# Minibinder design against Slackia RecX

The target is the regulatory protein RecX from Slackia.

Target sequence: MPVIDEELLAKLSAVQLEPVVREASEGEEKAFAKIQRLISVRERCESELRARLLRDGFASEDAESALRRAVSCGLVDDLRYAGVLIRSRIAQGRGRSGIVAELERVGIDASLVPGWPDEYFPEDAPSEFERALELLRRKPSRSKDVRGAAFRRLIGKGYSQQVAYDAARRYAEEVSGFGSAPRSTYF

Starting minibinder: SRRRERYIIILKRLIRYYERLLETAGPKRRPKLEQQLAKLQAALKAYENGDANHPFFGDDDDDE

All structures and effects on binding described here come from computation, not from experiment.

Trial 1. The predicted binding call for L14→I, in the binder's first helix, is a large loss. Leucine packs against target F32 and L75, whereas isoleucine reaches only L75. The pose shifts, and binder K32 loses its salt bridge to target E23. Both side chains are hydrophobic, so shape is the likely issue: isoleucine branches closer to the backbone. The starting design remains the baseline.

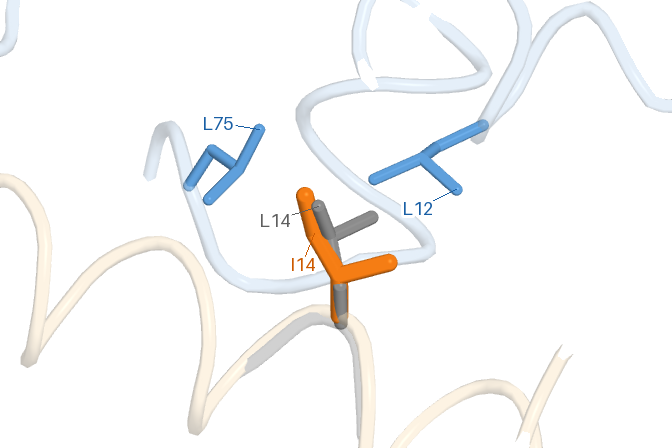
L14→I with target L12 and L75, showing the old side chain in gray, the new one in orange and target residues in blue. These views use one predicted model apiece and draw its polar contacts as dashes; only those that persist from model to model count as bonds in the text.

Trial 2. The thing to know about D60→A, in the binder's acidic C-terminal tail, is that it is predicted to strengthen the interaction. Neither residue holds a steady contact with the target, so the contacts do not explain the gain. Removing one charge from a crowded run of aspartates may help the tail settle. This design becomes the baseline.

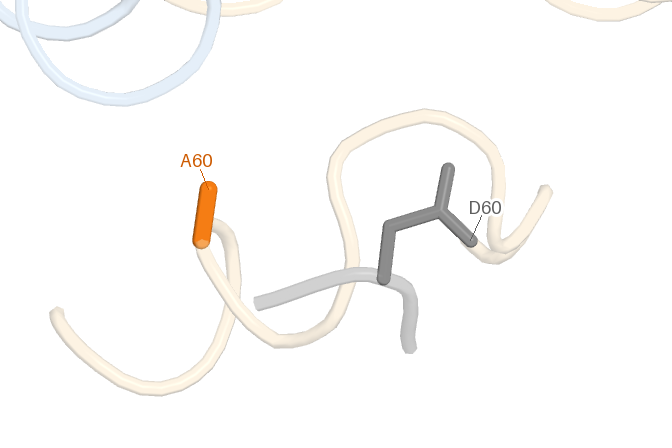
D60→A, with no target residue close enough to be drawn.

Trial 3. For the binder carrying D63→L and E64→R at the tail's end, the modelled association is on par with the baseline. Neither original residue has a steady contact. L63 now packs against target R37 and L38, and the backbone of R64 hydrogen-bonds to target R44. These contacts bring no clear benefit, and neither mutation is kept.

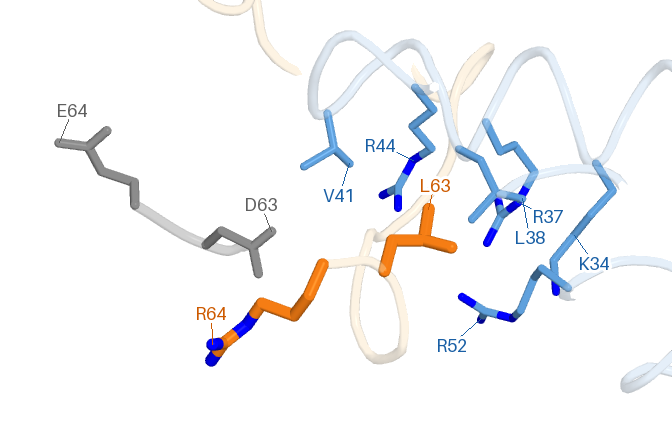
D63→L and E64→R among target K34, R37, L38, V41, R44 and R52.

Trial 4. Once Q36→D and G58→K are introduced, the design is expected to bind much more weakly. Binder position 36, in the second helix, and 58, in the tail, have no steady target contact before or after. Yet the pose shifts, and binder R13 gains a salt bridge to target E43. The effect may be indirect, since aspartate suits helices poorly and replacing glycine restricts a loop. Both are dropped.

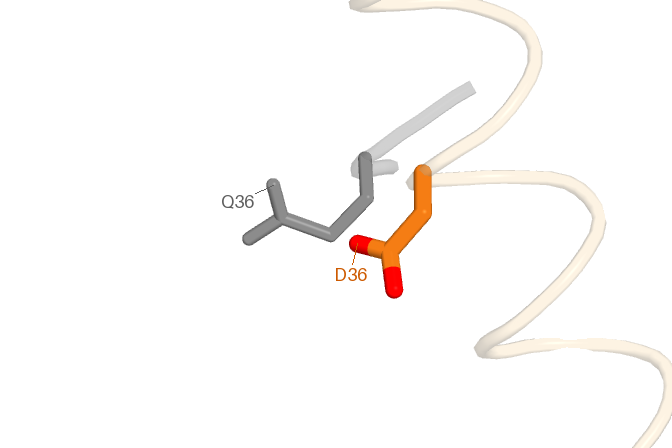
The binder's Q36→D mutation, with no target residue near enough to show.

Trial 5. The computed binding call for E64→R alone is essentially no change. The terminal glutamate has no steady partner, and arginine only grazes target R42. Reversing the charge at this probably mobile end seems to matter little, and the baseline stands.

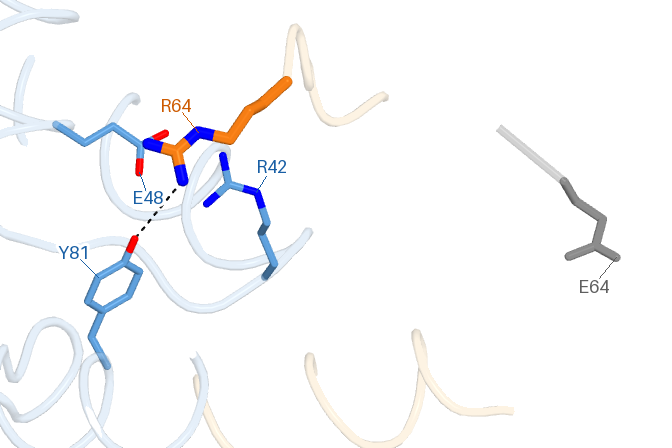
E64→R with target R42, E48 and Y81.

Trial 6. Together, F56→Y and D63→L are predicted to strengthen the interaction. In the loop leading into the tail, F56 only brushes target Q36, while tyrosine's hydroxyl allows a hydrogen bond to it. L63 replaces an unengaged aspartate and packs against target L38, V41 and R37, whose side chain has a nonpolar stem. D63→L brought no clear gain in trial 3, which hints at a role for tyrosine, but neither is tested alone here. Both join A60 in the baseline.

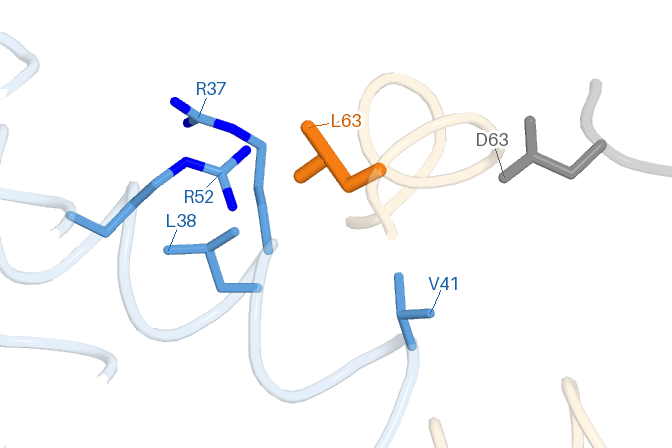
D63→L beside target R37, L38, V41 and R52.

Trial 7. For the binder carrying I10→V and L63→F, the predicted association is disfavored relative to the baseline. I10, in the first helix, packs against target I39, S40 and L75, but the shorter valine keeps only I39. F63 retains target L38 and gives up R37 and V41. Binder R13 also loses its hydrogen bond to the backbone of target G74, while gaining a salt bridge to E43. Poorer packing at either site could explain the loss, and neither mutation is kept.

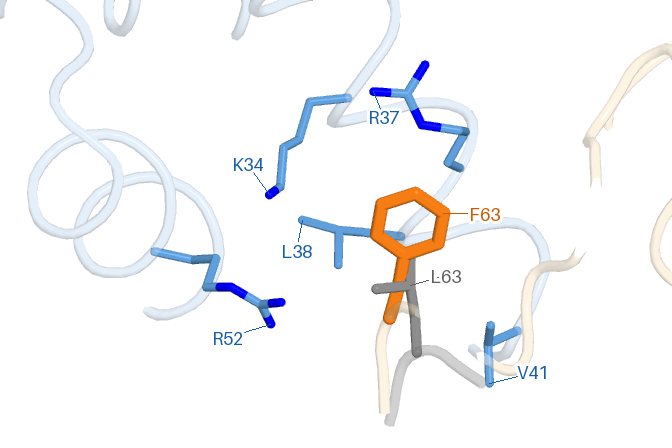
L63→F with target K34, R37, L38, V41 and R52.

Trial 8. Once G58→K and E64→R are introduced, the design is predicted to bind neither more tightly nor more weakly. K58, like glycine, finds no steady partner. The backbone at position 64 already hydrogen-bonds to target R44 and now adds R42. The tolerance of lysine here points toward Q36→D as the problem in trial 4, although the baseline differed then. Neither mutation is carried forward.

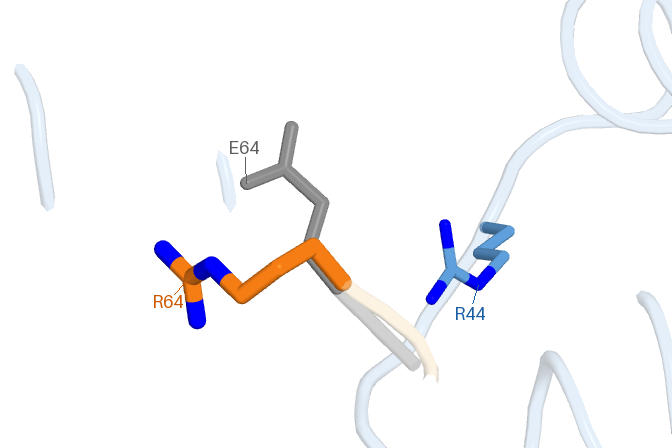
E64→R next to target R44.

Trial 9. The predicted binding call for D59→G is about no change. This tail position has no steady target contact with either residue. Removing a tail charge is thus not enough in itself to repeat the gain seen with D60→A. The baseline keeps D59.

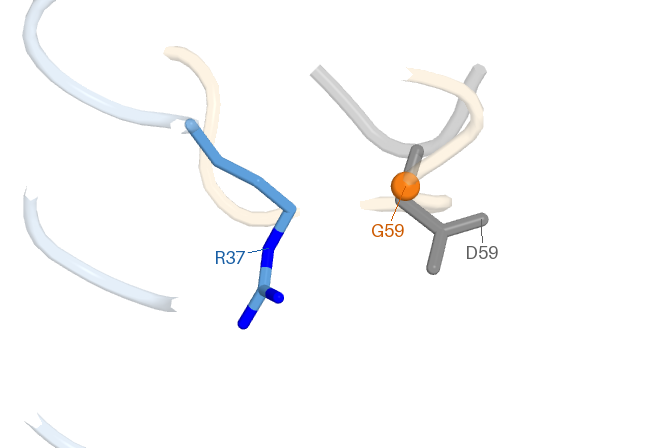
D59→G near target R37.

Trial 10. The thing to know about Y56→G with L63→D is that the pair greatly weakens the modelled interaction. Glycine loses the hydrogen bond to target Q36, and aspartate trades leucine's packing for a faint touch on target V41. The pose shifts and the first helix suffers too, with binder L14 leaving target F32 and binder Y17 leaving target R69. The two loop residues may help hold the whole binder in place, though their shares cannot be separated. Both mutations are dropped.

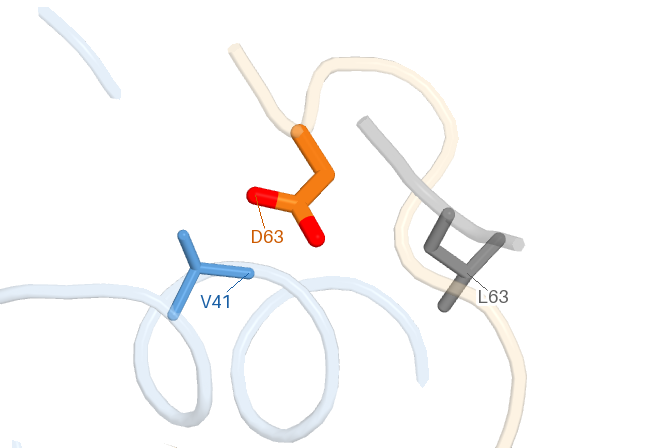
L63→D beside target V41.

Trial 11. For the binder carrying L14→Q and K32→N, the computed association is strongly disfavored relative to the baseline. No reliable pose emerges, so the new contacts are unknown. In the baseline, L14 packs against target F32, Q36 and L75, while binder K32, in the second helix, has no steady contact. A polar amide in that largely hydrophobic site is the likelier cause, consistent with the sensitivity seen in trial 1, but it is not isolated. Neither is kept.

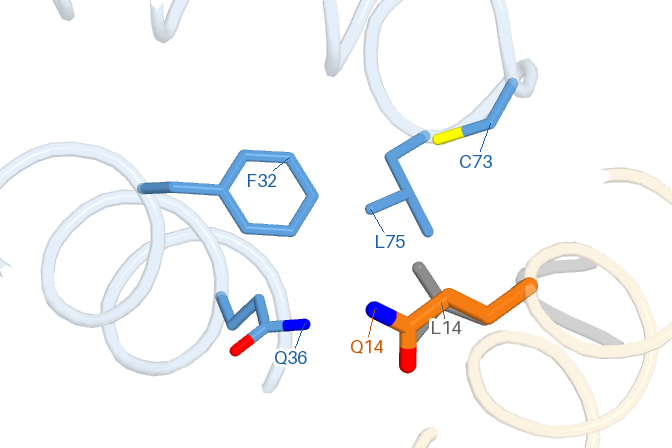
L14→Q with target F32, Q36, C73 and L75.

Trial 12. Once R6→M and F57→M are introduced, the design becomes a much weaker binder in the prediction. R6, early in the first helix, hydrogen-bonds to the backbone of target I39, packs against R42 and forms a salt bridge with E43. Methionine cannot supply those polar contacts and only packs against target S40. In the loop, position 57 moves from target S40 to Q36 and R37, and the pose shifts. Losing arginine's network is a plausible cause, though the lost ring may also count. The baseline stands.

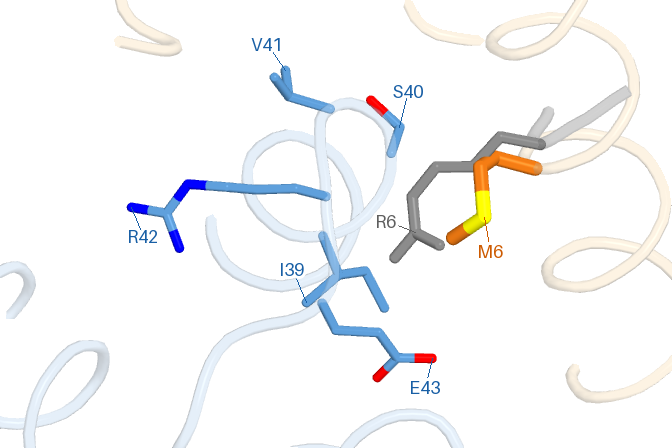
R6→M with target I39, S40, V41, R42 and E43.

Trial 13. The predicted binding call for R13→Y with R29→H is roughly no change. In the first helix, Y13 packs against target G74 and L75, giving up the hydrogen bond to G74 but removing a positive charge near target R80. In the second, H29 packs against target V21 and E23 and loses arginine's hydrogen bonds to the backbone of V21 and R22. Binder Y17 and R20 also gain packing on target P19. Gains and losses may cancel, and both arginines stay.

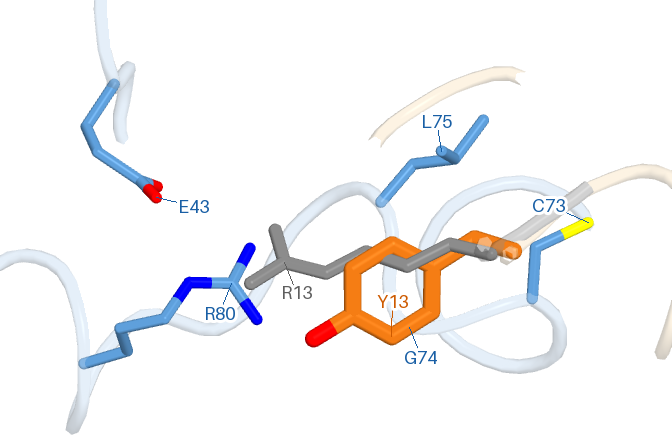
R13→Y with target E43, C73, G74, L75 and R80.

Trial 14. Tried alone on the current baseline, E64→R is expected to leave the interaction much as it is. Both residues hydrogen-bond to target R44 through their own backbone, which probably explains why the side chain matters so little. E64 stays.

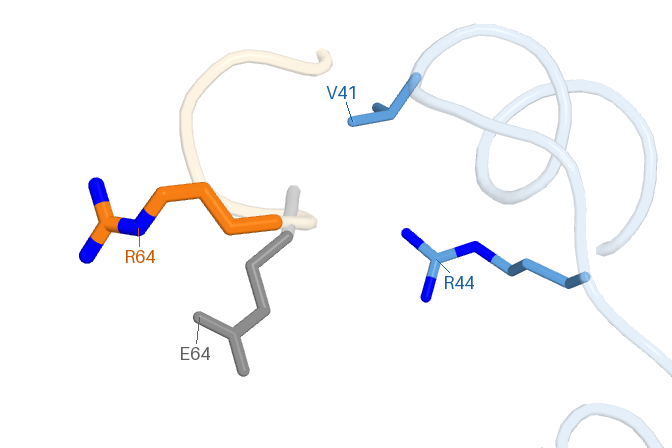
E64→R beside target V41 and R44.

Trial 15. For the binder carrying L33→M and E64→Q, the modelled association is on par with the baseline. Position 33, in the second helix, stays hydrophobic and has no steady target contact. Q64 keeps the backbone hydrogen bond to target R44 and adds one to R42, again without clear benefit. Neither mutation is kept.

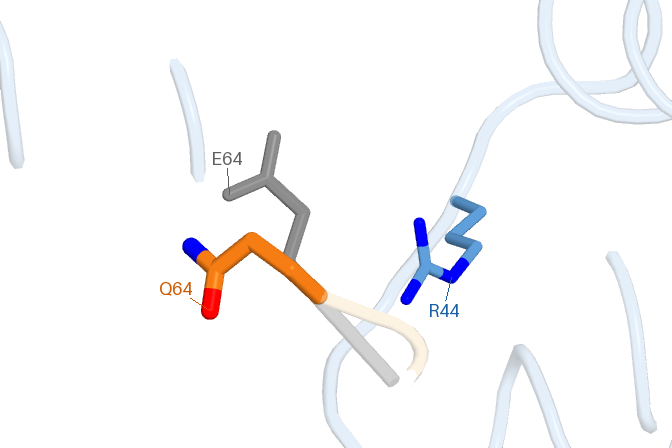
E64→Q next to target R44.

Trial 16. Once Y17→F and A60→Q are introduced, the design is predicted to bind far more weakly. Without the hydroxyl, first-helix position 17 still packs against target S72 and C73 but loses R69. A60 only brushes target S40 and V41, whereas glutamine hydrogen-bonds to S40 and packs against R37. Those added contacts do not rescue the design. Tyrosine's reach may matter, or the tail may need a small residue at 60, and the pair cannot tell these apart. Both are dropped.

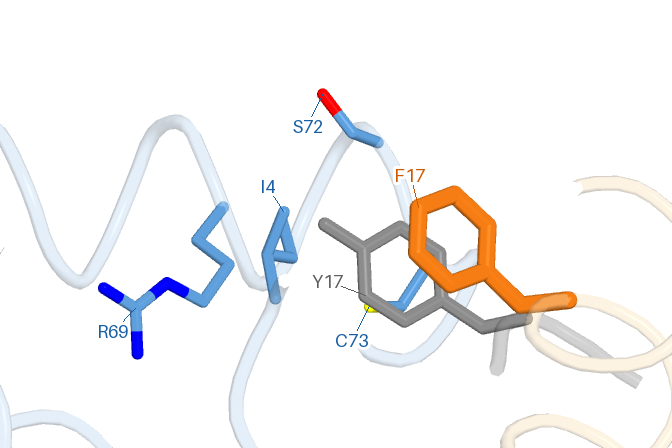
Y17→F with target I4, R69, S72 and C73.

Trial 17. The computed binding call for Y56→L is a large loss. Leucine loses the hydrogen bond to target Q36 and makes no steady contact in its place. The pose shifts, pulling binder I10 and R13 off target L75, and a new salt bridge from R13 to target E43 does not compensate. Earlier baselines managed with phenylalanine here, so the aromatic ring probably matters as well as the hydroxyl. Y56 stays.

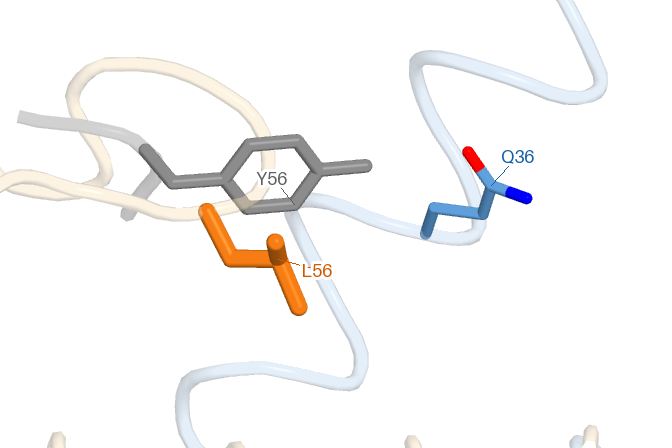
Y56→L beside target Q36.

Trial 18. The thing to know about E64→Y is that it leaves the predicted interaction about the same. The backbone hydrogen bond to target R44 gives way to faint contact with R44 and R52, suggesting that even this bond contributes little. The baseline is unchanged.

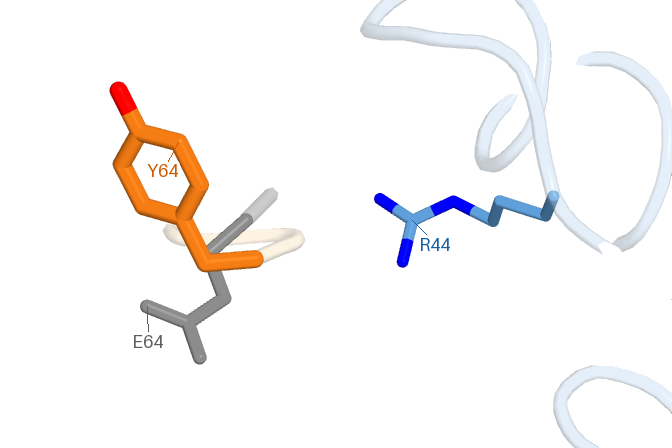
E64→Y near target R44.

The best design overall is the one from trial 6, carrying F56→Y, D60→A and D63→L. It is predicted to bind better than the starting design, with a confidently modelled interface.

Final sequence: SRRRERYIIILKRLIRYYERLLETAGPKRRPKLEQQLAKLQAALKAYENGDANHPYFGDADDLE

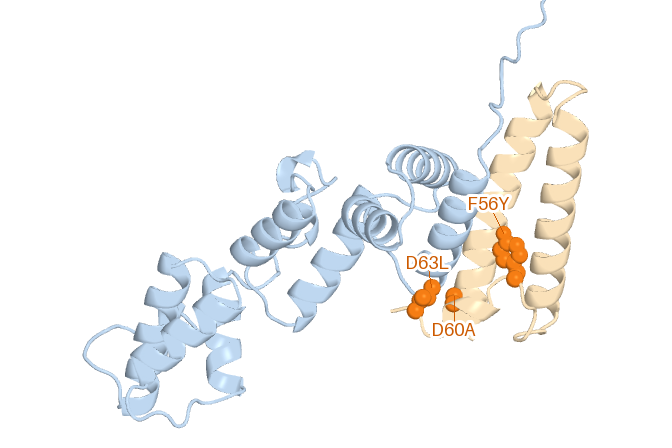
The final complex, with the target in pale blue, the binder in pale orange and the side chains that differ from the start as orange spheres.

Against RecX, the predictions favor a first helix with closely fitted hydrophobic side chains: leucine at 14 against target F32 and L75, and probably isoleucine at 10 against target I39, S40 and L75. On either side, they favor keeping binder R6 for the target's I39 backbone and E43, and binder Y17 for target R69, S72 and C73, although both were tested only in paired mutations.

In the C-terminal loop, the predictions favor an aromatic residue at 56, preferably tyrosine to hydrogen-bond with target Q36, and alanine over aspartate at 60. The best design also has F57 against target S40 and L63 against target R37, L38 and V41, with less certain individual contributions. Binder positions 33, 58, 59 and especially 64 tolerate the changes tried, as does the paired swap at 13 and 29.

The clearest things to avoid are isoleucine at 14 and loss of the ring at 56, and probably also a polar residue at 14 or aspartate at binder position 36. Extra contacts at the tail's tip bring no predicted gain, while every mutation set that shifts the pose brings a large predicted loss.